Side-chain swaps in a minibinder against Halobacillus RNA polymerase factor sigma C

A tyrosine flanked by two phenylalanines marks the site on this target, RNA polymerase factor sigma C from Halobacillus (the sequence may cover only one domain). Around this aromatic cluster, helices and loops present a mixture of hydrophobic and charged side chains to an 89-residue minibinder. All structures and outcomes here are computed, and no measured affinity supports them.

Target sequence: MKEKAEEDIKDLTNEGKQSFLNELMESHSKKVYLLAYSYVKDQGTAEDIAQDVFIKCFRYMDRFRGEAAISSWLYRITVNRSKDVLRRNKLAKLKYPLNYFDKEHQSESTEQTYIKQNQRERVLQAVMTLPIKYREVLVLFYFYDQKIEDISMTLEEKENTIKTRLARGREKLKTHPMIQERMI

Starting binder: MSREELRERFRRRYRYIGLFIWRYVLFQLDPELYEEFRSAGGGEEEIYERLKERYPEEEVEREFERLLRVLDRLLRDLEEDVEERRRRR

Each mutant is made from, and compared with, the best design so far, called the template. Swaps always refer to the binder, and the residues they touch belong to the target.

Mutant 1 combines L19E and I21M in helix 2, where L19 makes a backbone hydrogen bond with E121 and I21 rests against R120 and E121. Predicted binding is essentially unchanged, and the template stays. In a shifted pose, E19 only grazes E121, while M21 keeps both partners, suggesting that another hydrophobic chain can serve there.

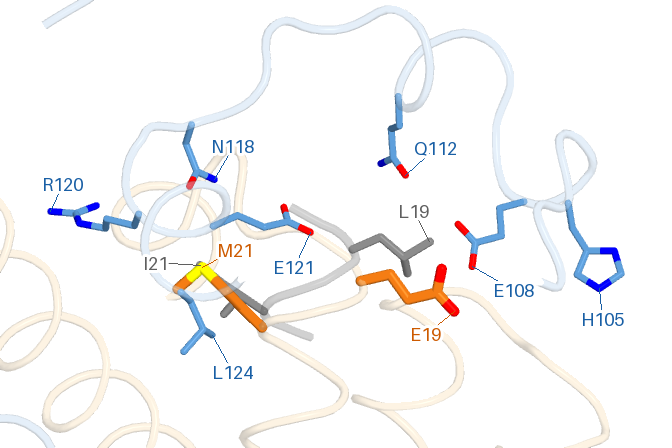
I21M and L19E near target R120 and E121, with old side chains gray, new ones orange and target residues blue. These views use one predicted model apiece and draw its polar contacts as dashes; the text follows the consensus of the predictions, so the two can differ.

Mutant 2 carries R38K in helix 3 and L68R in helix 5. R38 brushes Y100, and L68 lies against R120. The pair is expected to reduce affinity. K38 finds no steady partner, R68 remains against R120, and a shift in pose brings binder E44 near target E121. Either pairing of like charges could be responsible.

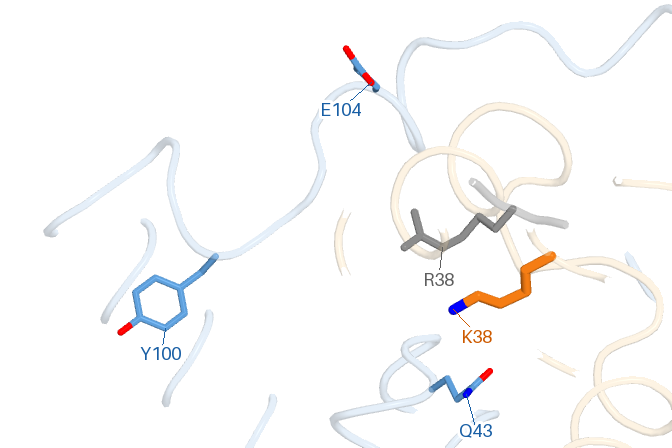
R38K with target Q43, Y100 and E104.

Mutant 3 makes four swaps, Y24Q, L67V, L75M and D77L. Y24 touches L124, L67 touches F143, L75 meets Q119, R120 and V123, and D77 hydrogen-bonds to Y142. It scores far below the template. No reliable complex emerges, so blame cannot be assigned, although the swaps remove an aromatic ring, shorten a hydrophobic contact and delete a hydrogen-bond acceptor all at once.

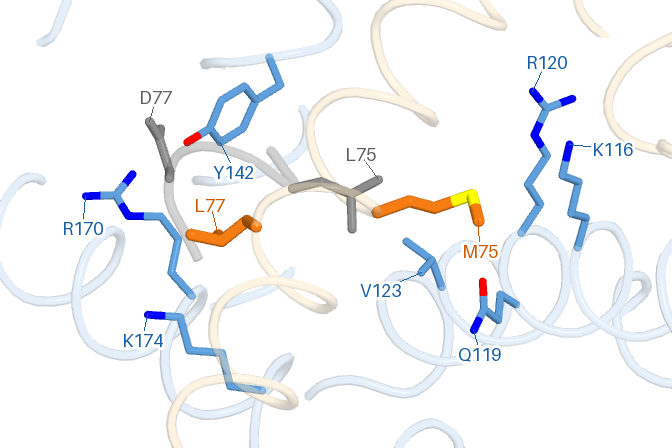
L75M and D77L with target Q119, R120, V123 and Y142.

Mutant 4 joins F27I in helix 2 to D81Q in helix 5. F27 spans Y33, L34, Y37 and Q43, while D81 skims R170 and K174. Predicted binding is reduced. The pose moves, I27 loses Q43, and Q81 gains hydrogen bonds to E171 and the A167 backbone. These gains may not offset a poorer fit of branched isoleucine or the removal of an acid from a basic patch.

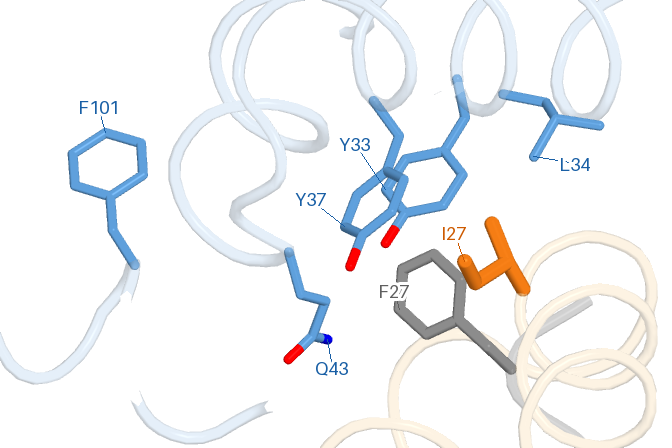
F27I with target Y33, L34, Y37 and Q43.

In mutant 5, E44D alters a helix 4 residue with no steady target contact, and L74S replaces a helix 5 leucine nestled among V123, Y142 and L173. The result is far inferior by the score, with no dependable pose. L74S is the likelier cause, since a small polar serine would leave that hydrophobic recess unfilled.

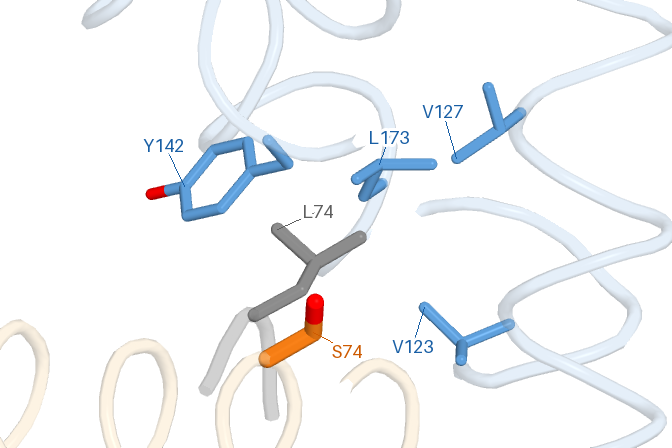
L74S, laid onto the template's pose, with target V123, V127, Y142 and L173.

Mutant 6 pairs Y16H with L75I. Y16 leans on Q117 from a loop, and L75 contacts Q119, R120 and V123. Predicted binding is improved, and both swaps enter the template. H16 lightly touches Y114 and Q117, and I75 retains the leucine's partners, so the contacts offer little explanation for the gain.

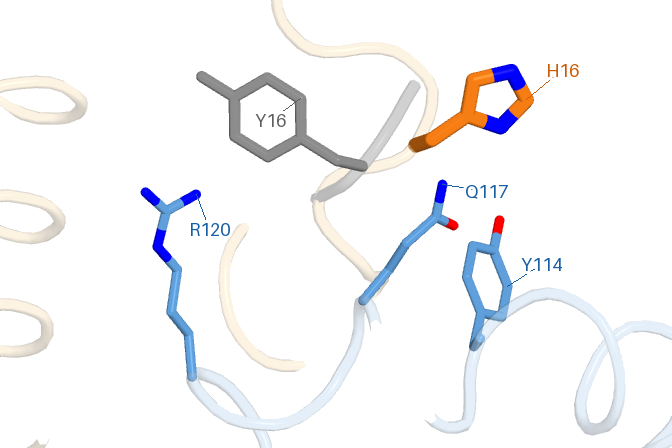
Y16H with target Y114, Q117 and R120.

Mutant 7 introduces I21P and L29E into helix 2. I21 sits against R120 and E121, and L29 grazes K30. This combination is expected to reduce affinity sharply, and no credible pose is found. Methionine was tolerated at position 21, but proline lacks an amide hydrogen and may distort the backbone beside E121. The new charge at 29 could also contribute.

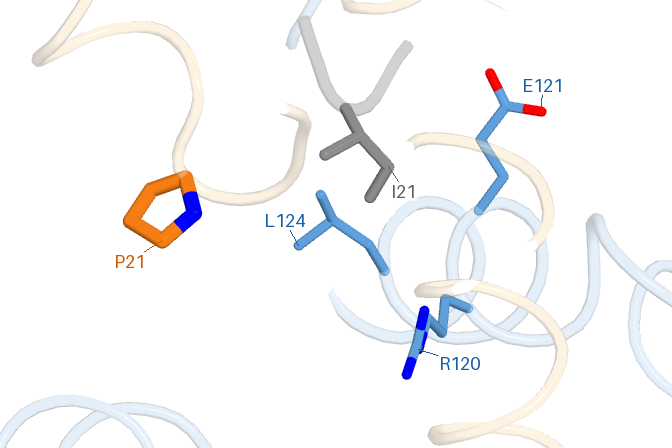
I21P, laid onto the template's pose, with target R120, E121 and L124.

Mutant 8 has L19M, at the backbone hydrogen bond with E121, and D77P, at the hydrogen bond to Y142. It scores far below the template and cannot be placed with confidence. Position 19 has already accepted glutamate, so suspicion falls on proline, which removes the acceptor for Y142 and probably kinks helix 5.

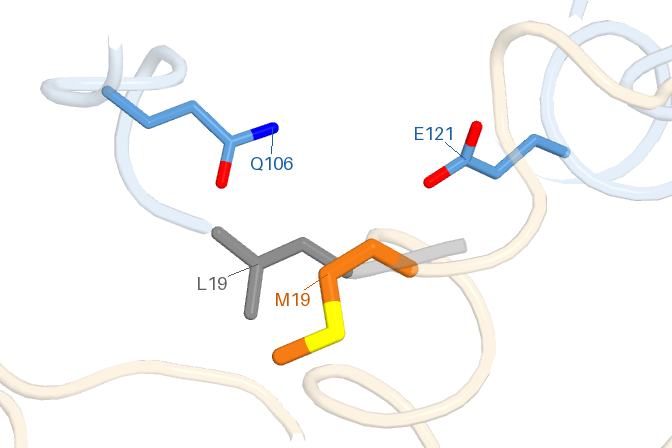
L19M, laid onto the template's pose, with target Q106 and E121.

Mutant 9 enlarges two residues through I17Y and Y24W. I17, in a loop, just reaches N118, while Y24 in this template lies among F101, L124 and F143. Predicted binding is reduced. Y17 only skims R120 and E121, and W24 keeps L124 but trades both phenylalanines for M128. The larger indole may fit this aromatic niche less well.

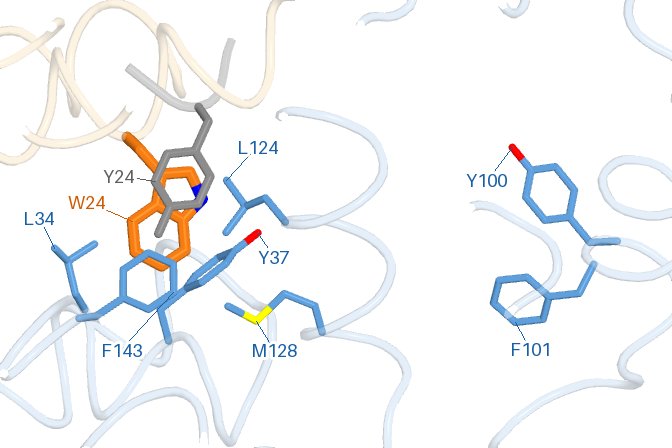
Y24W with target F101, L124, M128 and F143.

Mutant 10 combines F20A and R89E. F20, in helix 2, covers F101, E121, L124 and Q125 and makes a backbone hydrogen bond with E121; the terminal R89 has no steady partner. The mutant is superior by the score and becomes the template. A20 keeps the hydrogen bond and still touches E121 and Q125, while E89 stays clear of the target. The ring thus appears dispensable, perhaps because alanine lets the helix settle closer, though the change in terminal charge may also matter.

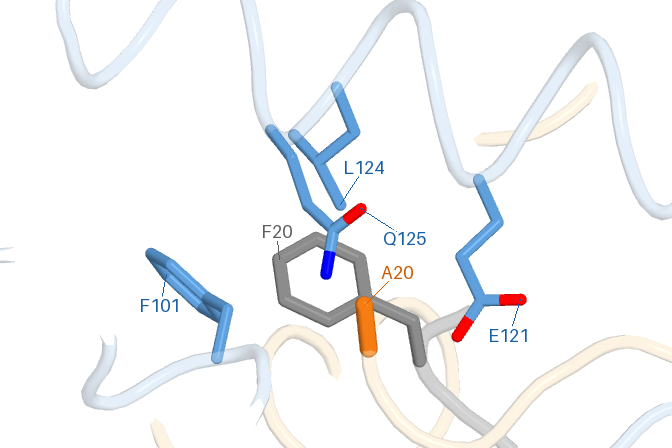
F20A with target F101, E121, L124 and Q125.

Mutant 11 carries F27M, Q28S, E35R and V70I. F27 contacts Y33, L34 and Y37, Q28 touches L34, E35 in helix 3 meets Q43, and V70 in helix 5 rests on Y142 and F143. The set is expected to enhance affinity, and all four are kept. M27 and I70 retain their partners, S28 largely withdraws, and R35 forms a salt bridge with E47, although binder D81 loses one with K174. The new charge pair, a pliable methionine and a fuller contact at 70 are all plausible contributors.

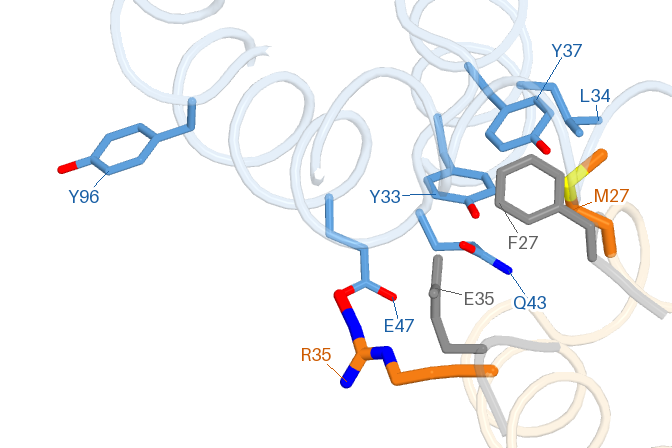
F27M and E35R with target Y33, L34, Y37, Q43 and E47.

Mutant 12 makes R73K and R85Q in helix 5. R73 lies on F141 and Y142 and pairs with D145; R85 pairs with E171 but sits near the like-charged K174. Predicted binding is about the same, so neither is adopted. K73 keeps only Y142, and Q85 has no lasting contact. These salt bridges seem to add little, or relief of the repulsion balances their loss.

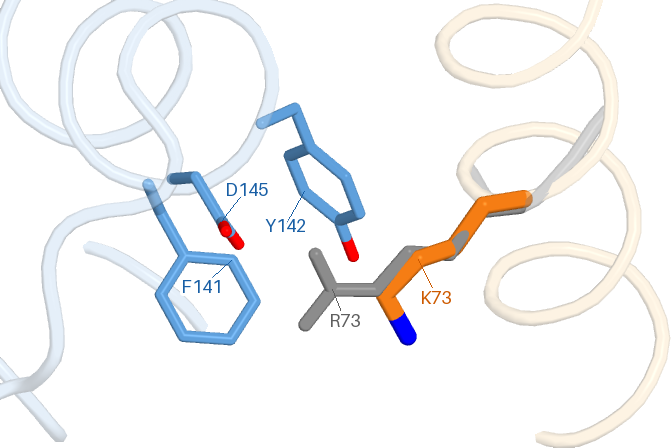
R73K with target F141, Y142 and D145.

Mutant 13 couples L71V with R73Q. L71 presses on R120 and L124 from helix 5, and R73 engages F141, Y142 and D145. Predicted binding is greatly reduced. V71 trades L124 for V123, Q73 keeps only Y142, and binder R66 loses a hydrogen bond to the F143 backbone. Lysine at 73 shed the same contacts without evident cost, which points toward the shorter valine, although glutamine also removes a charge.

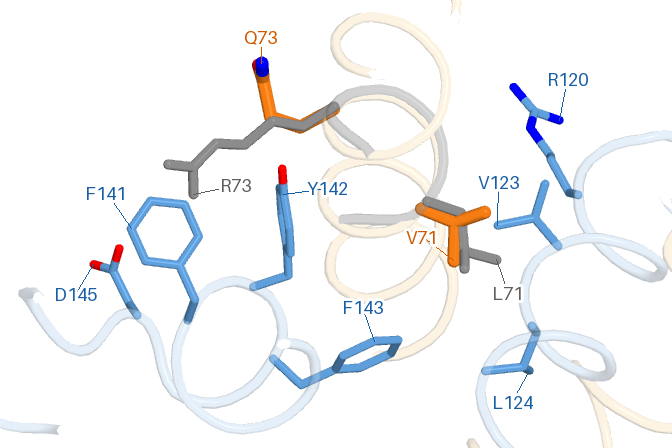
L71V and R73Q with target R120, V123, L124, Y142 and D145.

Mutant 14 contains P31V and L67Y. P31, in helix 3, touches Y33, and L67, in helix 5, touches F143. It is inferior by the score. Both new residues keep those partners, but binder Y24 and R66 lose their hold on F143, suggesting that tyrosine at 67 crowds its neighbors.

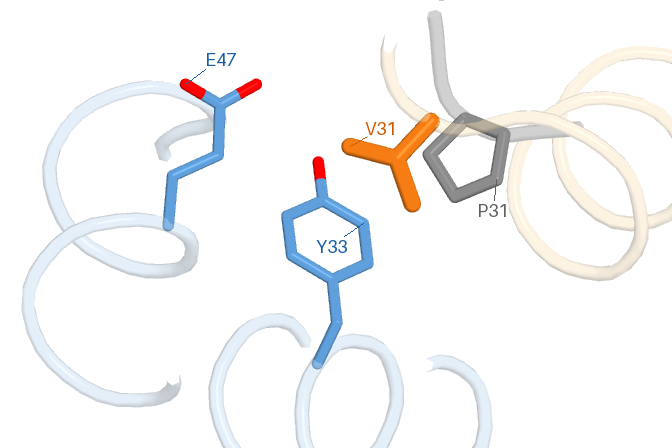
P31V with target Y33 and E47.

Mutant 15 applies R23Q in helix 2 and F37Y in helix 3, where neither old residue has a steady target contact. It scores above the template and replaces it. Q23 lies against F101 and hydrogen-bonds to the D102 backbone, and binder Y37 brushes D102. Binder L19 also gains E104, M27 gains Y100, and Y24 gains L34. Closer engagement of the target loop from Y100 to E104 is the likely benefit.

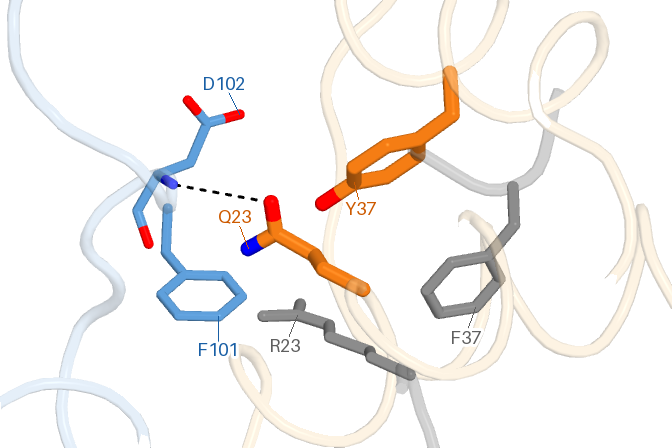
R23Q and F37Y with target F101 and D102.

Mutant 16 alters helix 3 through P31D and Y34V. P31 contacts K30 and Y33, while binder Y34 rests on target Y37 and Q43 and hydrogen-bonds to the former. A large reduction in affinity is expected. D31 forms a salt bridge with K30 but approaches the acidic E47, V34 scarcely reaches Q43, and binder R35 no longer lies against E47. The lost ring and the charge repulsion probably outweigh the new bridge.

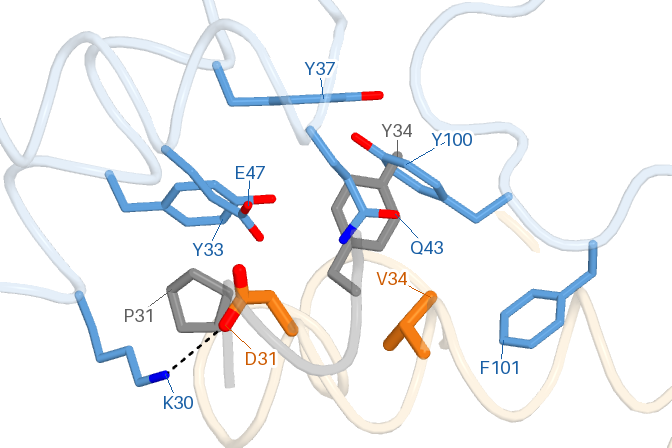
P31D and Y34V with target K30, Y33, Y37, Q43 and E47.

Mutant 17 comprises R38F and E79L. R38 now forms a salt bridge with D102, touches Q43, and hydrogen-bonds to target Y37 and the Y100 backbone, whereas E79 in helix 5 only grazes Q119. Predicted binding is reduced. F38 contacts F101 alone, L79 has no steady partner, and binder L19 and M27 lose their contacts with the loop. A phenyl ring can donate none of arginine's hydrogen bonds, which probably accounts for the decline.

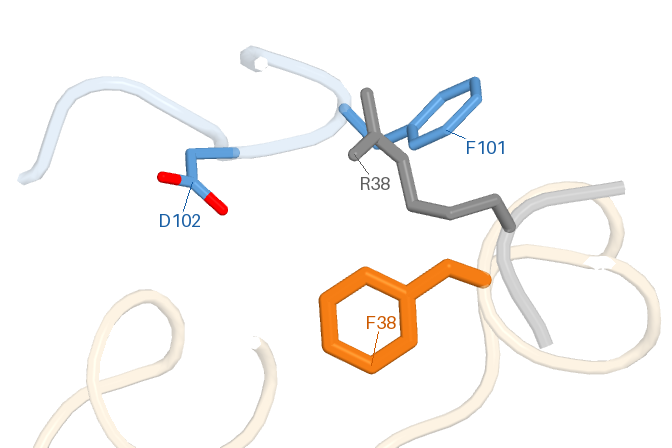
R38F, with the old binder laid onto the new pose, beside target F101 and D102.

Mutant 18 brings together R15L, L19N, P31Y and D77E. R15 brushes Q117, L19 touches E104 and bonds through its backbone to E121, P31 meets K30 and Y33, and D77 hydrogen-bonds to Y142. It scores about level with the template, which is retained. L15 has no steady contact, Y31 touches Y33 and E47, and binder R73 loses its bridge to D145. N19 and E77 preserve their hydrogen bonds, which may matter more than the exact side chains.

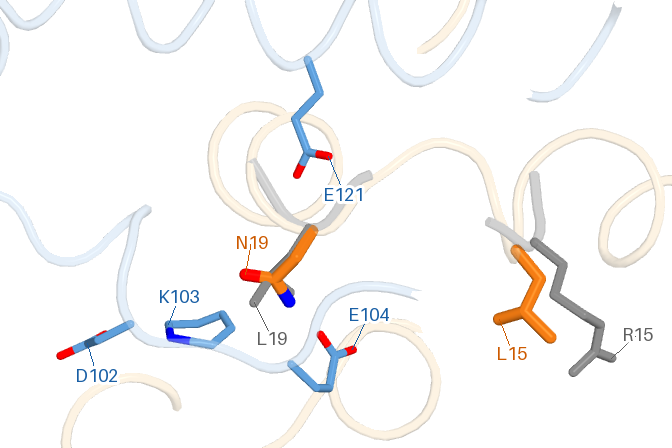
L19N and R15L with target D102, K103, E104 and E121.

The best design overall is mutant 15, which scores far above the start and has a confidently modelled interface. It carries Y16H, F20A, R23Q, F27M, Q28S, E35R, F37Y, V70I, L75I and R89E.

Final binder: MSREELRERFRRRYRHIGLAIWQYVLMSLDPELYREYRSAGGGEEEIYERLKERYPEEEVEREFERLLRILDRLIRDLEEDVEERRRRE

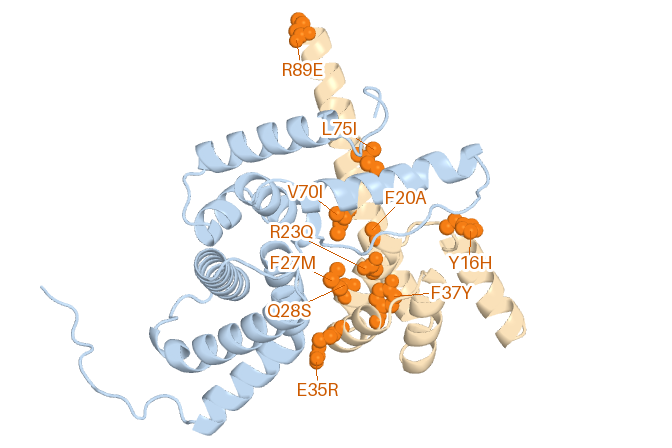
The final complex, with the target pale blue, the binder pale orange and side chains that differ from the start as orange spheres.

The predictions favor a hydrophobic face on binder helix 5, with leucine at 67, 71 and 74 and isoleucine at 70 and 75, set against target R120, V123, L124, Y142, F143 and L173. An acid at binder 77, aspartate or glutamate, supplies the hydrogen bond to Y142. In helix 2, they favor backbone bonds to target E121, room for a small residue at 20, glutamine at 23 toward the loop, tyrosine at 24 against L124 and F143, and methionine at 27 against Y33, L34 and Y37. In helix 3, they favor tyrosine at 34 and arginines at 35 and 38, facing target E47 and D102. Binder positions 19, 73 and 85 appear more forgiving.

Because every swap was tested in combination, these assignments remain inferences. The predictions argue against proline within the contacting stretches of helices 2 and 5, smaller side chains at 34, 71 or 74, larger rings at 24 or 67, removal of arginine at 38, and new charges beside like charges on the target.